# Antibody changes at a strand-and-loop site on a DUF2190 protein

A glutamate on one strand of the target, a DUF2190 family protein from Moraxellaceae, offers its negative charge to an antibody Fv. Around it lie polar side chains, a proline and several loops. The structures here are models, so every effect on binding is a prediction rather than a measurement.

Target sequence, possibly one domain of the protein: MANTTKSAIVAVTMLAMSELIGNRFVSAKGKQATADDPIFGIVPVDAKQGESVAVEILGVGIVESGGAIERGDKVGSDAQGCAVKSETGQFIALSSASGANEPVKVLLR

Starting Fv: VH: QVQLKESGPGLVAPSQSLSITCTVSGLSDPKSQENWVRQPPGKGLEWLGMIYVNGTPLYNSTLKSRLSISKDNSKSQIFLKMNSLQTIDDARYYCVRIIVSSGQESYWGQGTLVTVSA VL: QAVVTQESALTTSPGETVTLTCRSSTGAVTTGHWPNWVQEKPDHLFTGLIGATSNRNPGVPARFSGSLIGDKAALTITGAQTEDEAIYFCALRYSGQWVFGGGTKLTVL

Computed backbone of the complex, before any changes:
């Protein structure tokens, strides 16, 4: 197995308590993460309210950027659950994004 | 001023492949997402797929097995390939550039008409 | 599978304010769905109007504005003009994929 773009080690099932947009952060309340929420993990696919969805909580995941990010930046959630550079961010960016709406590899730990 | 122009074959035989080239003129911006959209005659718009700034493609999940999107930044060109065309694929095909650093400022090409007939 | 719904047709008069709406089958439309608005005029001429909910593209007249109203994205034309007669599409984004509404034909009489 040569190279992969993501490598989640652990995922858990969560009930979506709101619509979840994929490739974004989710809170432990089952809602799309906001800037004020502690981040539970990454939801890799869209989910409707009431659906069960796998949430990636450990390993390397892919998150949609909310703005420009450099490899090595600390990242957290913006208001839409997208990854943004944050001095207090929980995670480390493993790739760069030149603006919003780009995929970013993030180390979940 | 950014302008996009699609160049395609016009007429394609059933079960054959479609190749369309989008040429971007004016100032090229490598911080853009390149999208393909089609409009069947008398119908609305269908997003086909895109290529991210980093070169990774993403496809409409219902068409994914038939699509290939790529780009050549040195030539300011974006490519769409679609296999196994049938008459349901009759449409005007558009390339659409979205600037990621400017709040999703978008630019549309003029479109190229593709007709699938024997 | 998300479905994006728009009014099929609306009629207004020059000088009037008209609001077009864009609904998601998955729940309330949020800024996280990245509402975009595009105008189609004869002969298949498409012009991007609004990106990221409310960002007017360069050169788009100030009478066009984008917003969220209730659970929908909205395009408002304040002081409609006869040249605004066109078909208007909205697009919403889910896990990087764009889904277009059916388009609203605006008639200005």

Numbering is sequential along each chain and follows no antibody scheme. Binder residues are marked VH or VL, and unmarked residues belong to the target.

That glutamate is E64. In the starting model, VL R93 forms a salt bridge with it and hydrogen-bonds to the backbone of N101. CDR-L1 meets E19, I21, R24 and Q80, while VH lies along the target stretch from S98 to P103. Each trial changes the best design so far, called the parent, and is compared with it.

## Trial 1

What does VL G96→L do in CDR-L3?

Result: Predicted binding is improved, and the change is carried forward. Glycine makes no lasting contact, whereas leucine packs against N23, E64 and P103. It probably fills empty space, burying the proline ring and the carbon portions of the polar side chains. Hydrogen bonds also rearrange: VH Q33 trades N101 and E102 for the A100 backbone, VH Y52 gains the N101 backbone, and VH V53 lets go of E102.

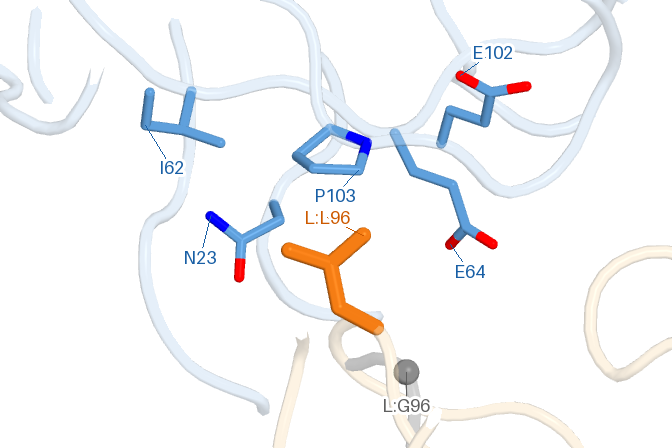
VL G96→L beside target N23, E64 and P103, with the old side chain gray, the new one orange and target residues blue. The close-ups each come from a single predicted structure, whose polar contacts are dashed; the text follows the consensus of the predictions, so the two can differ.

## Trial 2

How does the parent respond to VH V100→A / VL G32→K / VL S95→E / VL L96→G?

Result: Predicted binding is greatly reduced, and the parent stays. The variant cannot be placed reliably on the target. Judging from the parent, it gives up the leucine's packing and puts a lysine near R24 and a glutamate near D46, both like-charge pairings. VH V100 has only a glancing contact to lose. No single change can be blamed.

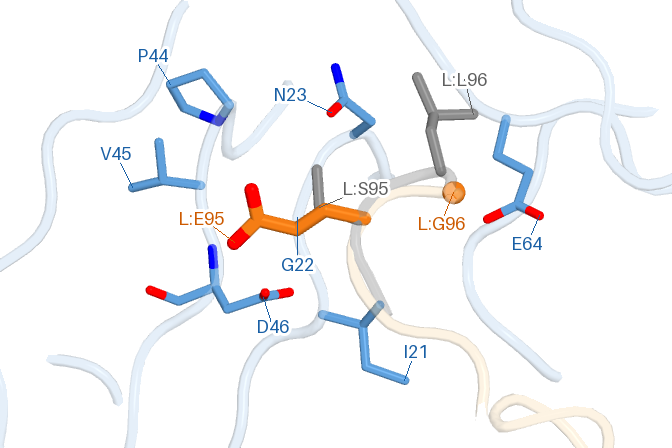
VL S95→E / VL L96→G near target G22, N23, D46 and E64, with the variant laid onto the parent's pose.

## Trial 3

What happens with VL L96→I, which swaps leucine for its isomer?

Result: The swap sharply reduces predicted binding, so leucine stays. Isoleucine packs against the same N23, E64 and P103, and the contacts do not explain the loss. Its branch lies closer to the backbone and may suit the loop or the available space less well.

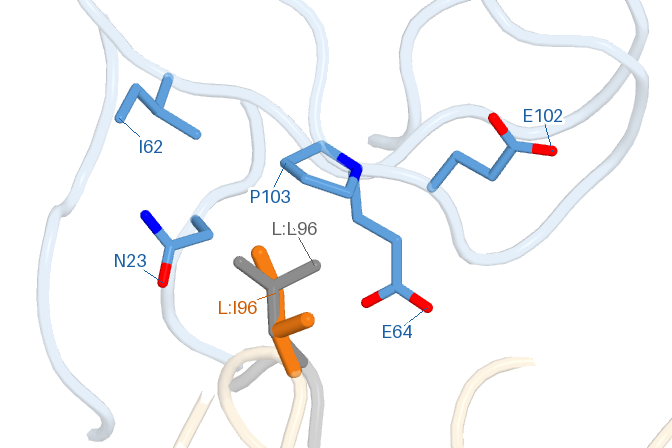
VL L96→I beside target N23, E64 and P103.

## Trial 4

What follows from VL G27→S / VL R93→L / VL S95→G / VL L96→I, spanning CDR-L1 and CDR-L3?

Result: Predicted binding is much reduced, and the set is dropped. No dependable binding arrangement emerges. Leucine cannot reproduce the salt bridge from VL R93 to E64, and glycine lacks the hydroxyl that VL S95 offers N23. VL G27 only grazes E19 in the parent. The isoleucine is costly alone, so the share of the other changes is unknown.

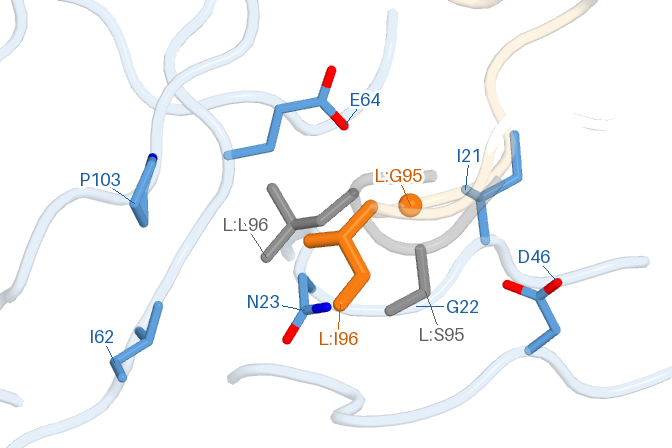
VL S95→G / VL L96→I near target G22, N23, D46, E64 and P103.

## Trial 5

How does VL A28→P / VL T31→I / VL G32→E / VL L96→F fare?

Result: With predicted binding greatly reduced, the parent stands. The model is unsure where this variant sits. In the parent, VL A28 brushes E19, VL T31 hydrogen-bonds to Q80 and the VL G32 backbone bonds to R24. Isoleucine removes the threonine's hydroxyl, proline and glutamate may reshape CDR-L1, and phenylalanine may crowd the leucine's space. These possibilities cannot be separated.

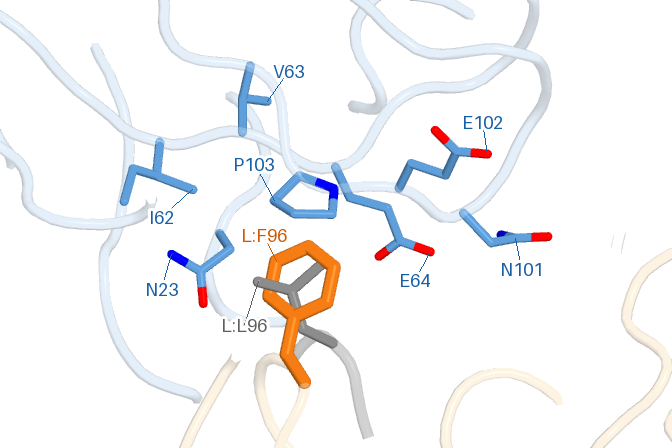
VL L96→F near target N23, I62, E64 and P103.

## Trial 6

What is the effect of VL S95→N in CDR-L3?

Result: Predicted binding is reduced, and serine is retained. Serine rests against G22, hydrogen-bonds to N23 and uses its backbone to bond to D46. Asparagine keeps only the G22 contact. The larger side chain probably fits this close approach poorly and pulls the binder backbone away from D46.

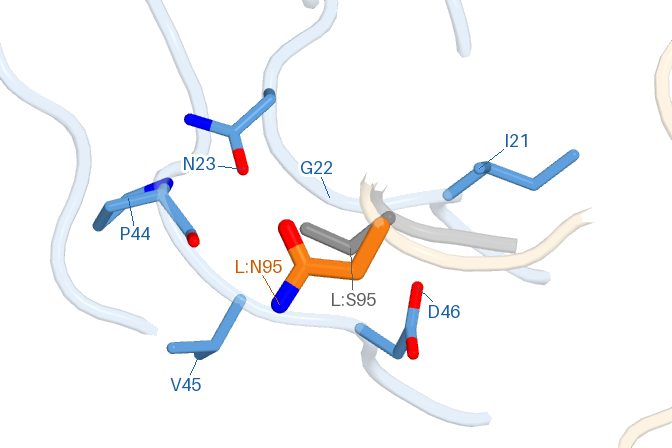
VL S95→N beside target G22, N23 and D46.

## Trial 7

What does VL T26→D do in CDR-L1?

Result: Predicted binding is essentially unchanged, and the parent keeps threonine. Aspartate still packs against E19 and K48, but replaces a hydrogen bond to E19 with a nearby like charge. The positive K48 may offset that repulsion. Elsewhere, VH Q33 regains the N101 backbone, and VL S95 trades its N23 hydrogen bond for another to D46.

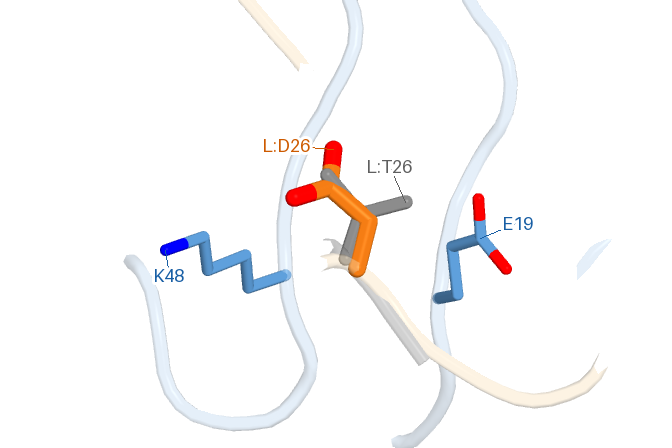
VL T26→D beside target E19 and K48.

## Trial 8

What happens when VL L96→K adds a positive charge to CDR-L3?

Result: The change strongly reduces predicted binding and is not kept. Lysine might seem a natural partner for E64, yet the binder shifts and the lysine only skims E102. The packing against N23, E64 and P103 disappears, as do the VH Y52 bond to N101 and the VL T26 packing against E19 and K48. The space seems better suited to leucine than to a long, charged side chain.

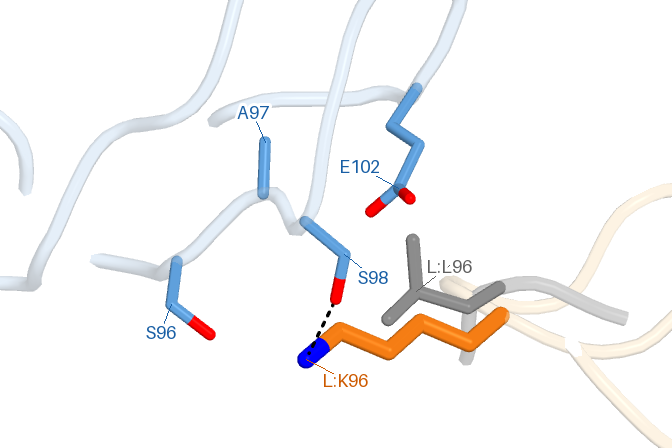
VL L96→K near target S96, S98 and E102, with the parent laid onto the new pose.

## Trial 9

How does VL G27→H in CDR-L1 compare with the parent?

Result: Predicted binding is greatly reduced, so glycine remains. Where glycine hardly meets E19, histidine packs against E19 and L20 and hydrogen-bonds to the L20 backbone. The VL A28 backbone also gains a bond to E19. However, VL T26 and VL H33 both lose their hydrogen bonds to that glutamate, and VL T26 stops packing against it. The new contacts appear to displace a better arrangement.

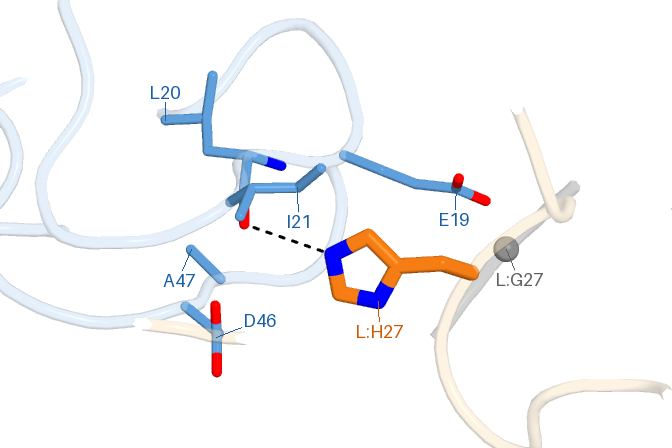
VL G27→H beside target E19, L20 and I21.

## Trial 10

What comes of VH V53→P in CDR-H2?

Result: Predicted binding is about unchanged, and valine stays. Valine lightly touches S98, and proline lightly touches S98 and E102, while VH V100 gains packing against A100. With so little direct contact, this position probably has room for either compact side chain.

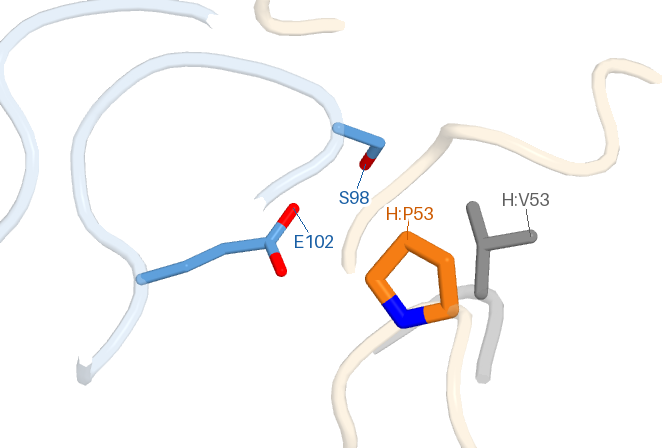
VH V53→P near target S98 and E102.

## Trial 11

What does VH Y52→P do, one position earlier in CDR-H2?

Result: This change improves predicted binding and joins the parent. Tyrosine hydrogen-bonds to the N101 backbone and packs against E102 and P103. Proline keeps only the E102 contact, but VH L58 now packs against P103. The smaller, rigid residue may let the loop settle with that leucine against the target's proline ring.

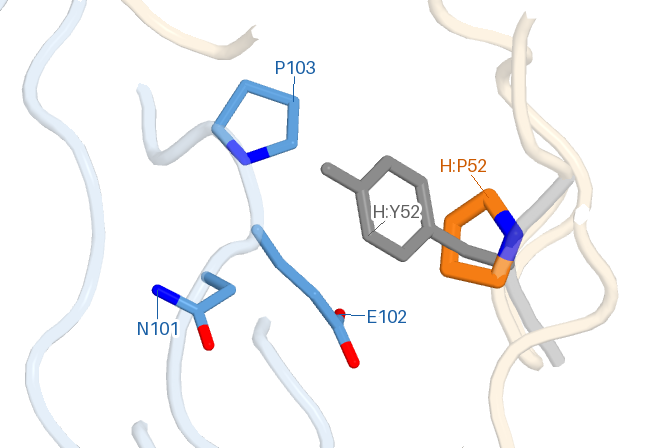
VH Y52→P beside target N101, E102 and P103.

## Trial 12

How does the new parent respond to VH P30→D / VH P57→T / VH S102→T / VL L96→K?

Result: Predicted binding is sharply reduced, and the set is discarded. The variant has no trustworthy placement. None of these VH positions contacts the target consistently in the parent, whereas VL L96 packs against N23, E64 and P103. The lysine, damaging alone in trial 8, is the likeliest cause, though the VH changes could contribute.

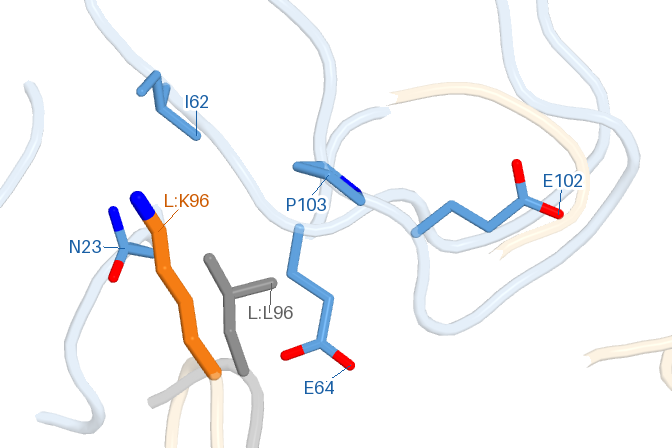
VL L96→K near target N23, E64 and P103, with the variant laid onto the parent's pose.

## Trial 13

What is the effect of VH Q104→E in CDR-H3?

Result: The swap leaves predicted binding essentially unchanged, and glutamine is kept. Its hydrogen bond to N101 gives way to a faint contact from glutamate, and VL W34 moves its packing from C82 to A100. That bond probably contributes little, as is common when water can replace a polar partner.

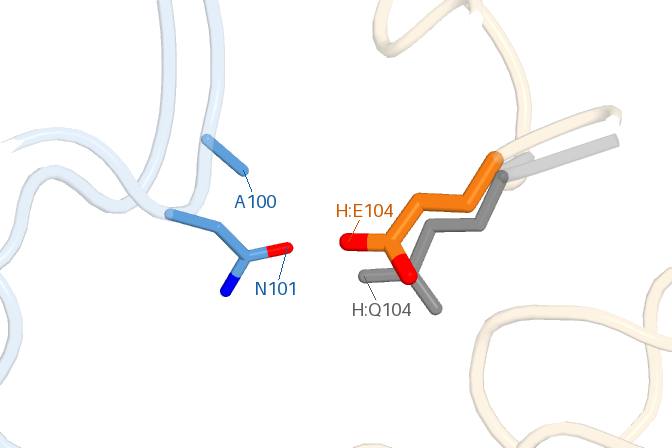
VH Q104→E near target A100 and N101.

## Trial 14

What follows from VL Y94→I in CDR-L3?

Result: Predicted binding is heavily reduced, so tyrosine stays. It only brushes E19, I21, D46 and E64, and isoleucine still brushes I21 and D46. Yet the VL S95 backbone loses its bond to D46, and VH L58 leaves P103. The aromatic ring may support the loop's shape and so position other residues.

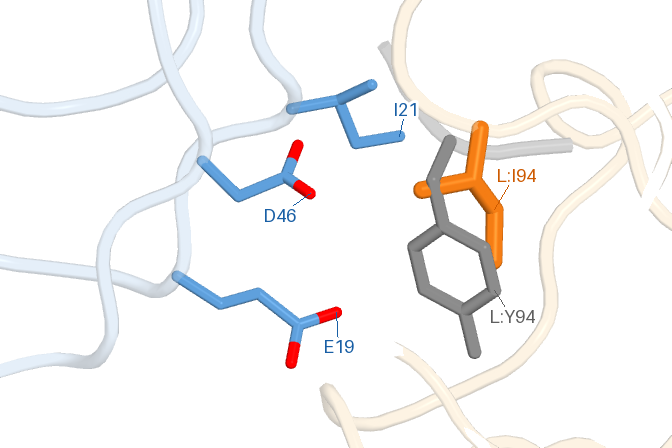
VL Y94→I near target E19, I21 and D46.

## Trial 15

How does VH D29→L / VH P57→T / VH I98→T / VH V100→P fare, spread across the heavy-chain loops?

Result: Predicted binding is improved, and the whole set is carried forward. VH positions 29, 57 and 98 make no lasting target contact before or after. VH P100 packs against G99 as valine does, and VH T56 gains packing against P103. Altered loop shape or stiffness could account for the gain, but no individual change can be credited.

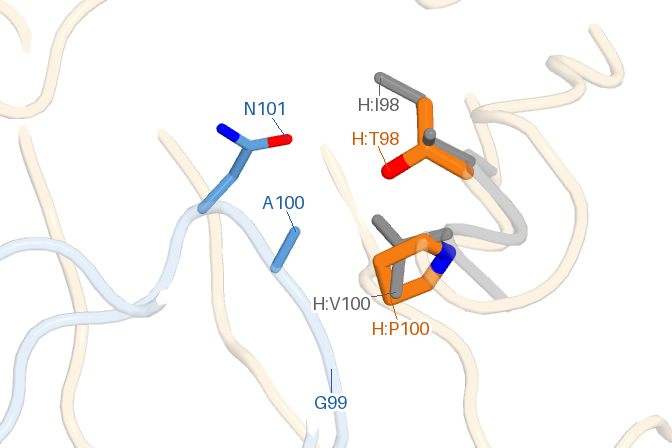
VH V100→P / VH I98→T near target G99, A100 and N101.

## Trial 16

What happens with VL R93→A in CDR-L3?

Result: Alanine greatly reduces predicted binding, and arginine is retained. Arginine packs against E64 and N101, forms the E64 salt bridge and hydrogen-bonds to the N101 backbone. Alanine loses all of this and merely grazes I21, while VH N54 loses its bond to the S96 backbone. Arginine's reach and charge appear to anchor the binder.

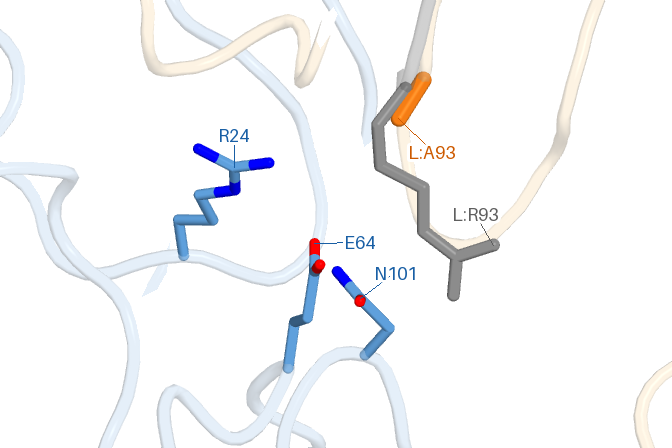
VL R93→A near target R24, E64 and N101.

## Trial 17

What does VL S95→A do in CDR-L3?

Result: Predicted binding is practically unchanged, and the parent keeps serine. Alanine gives up the N23 hydrogen bond but preserves the G22 packing and the backbone bond to D46. Together with the asparagine result, this suggests that small size matters more here than the hydroxyl.

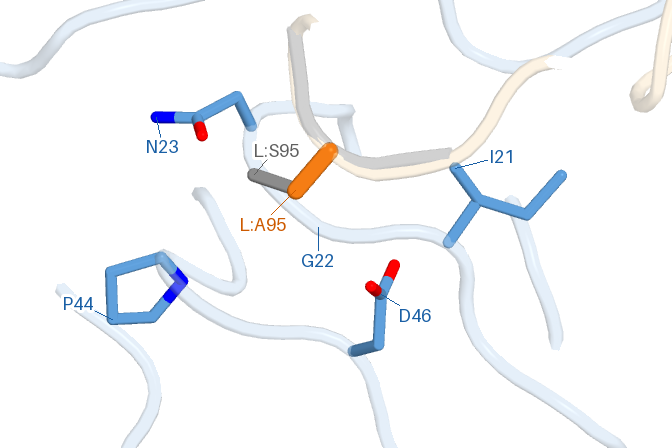
VL S95→A beside target G22, N23 and D46.

## The resulting design

The best design comes from trial 15 and carries VL G96→L / VH Y52→P / VH D29→L / VH P57→T / VH I98→T / VH V100→P. Its predicted binding is greatly improved over the start, and its interface is modelled with confidence.

Final Fv: VH: QVQLKESGPGLVAPSQSLSITCTVSGLSLPKSQENWVRQPPGKGLEWLGMIPVNGTTLYNSTLKSRLSISKDNSKSQIFLKMNSLQTIDDARYYCVRTIPSSGQESYWGQGTLVTVSA VL: QAVVTQESALTTSPGETVTLTCRSSTGAVTTGHWPNWVQEKPDHLFTGLIGATSNRNPGVPARFSGSLIGDKAALTITGAQTEDEAIYFCALRYSLQWVFGGGTKLTVL

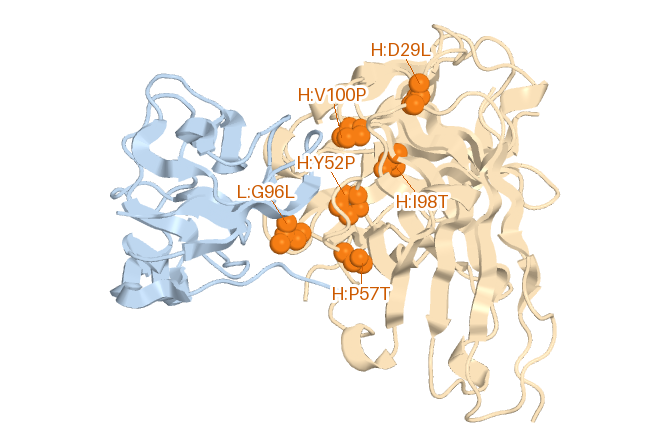
The whole final complex, with the target pale blue, the binder pale orange and side chains that differ from the start as orange spheres.

## What this target wants

The predictions favor an interface centered on CDR-L3. They call for arginine at VL 93 to reach E64 and the N101 backbone, tyrosine at VL 94, and a small residue at VL 95 that sits against G22 while its backbone bonds to D46. At VL 96, leucine fits best against N23, E64 and P103.

On the VH side, they favor proline at position 52 against E102, with VH T56 and VH L58 covering P103. The VH changes of trial 15 are supported only as a group. VH 53, VH 104 and VL 26 each tolerate the substitution tried.

The models argue against isoleucine or lysine at VL 96, asparagine at VL 95, isoleucine at VL 94 and removal of the VL 93 arginine. They also favor leaving glycine at VL 27, where histidine adds contacts but disrupts the existing hold on E19.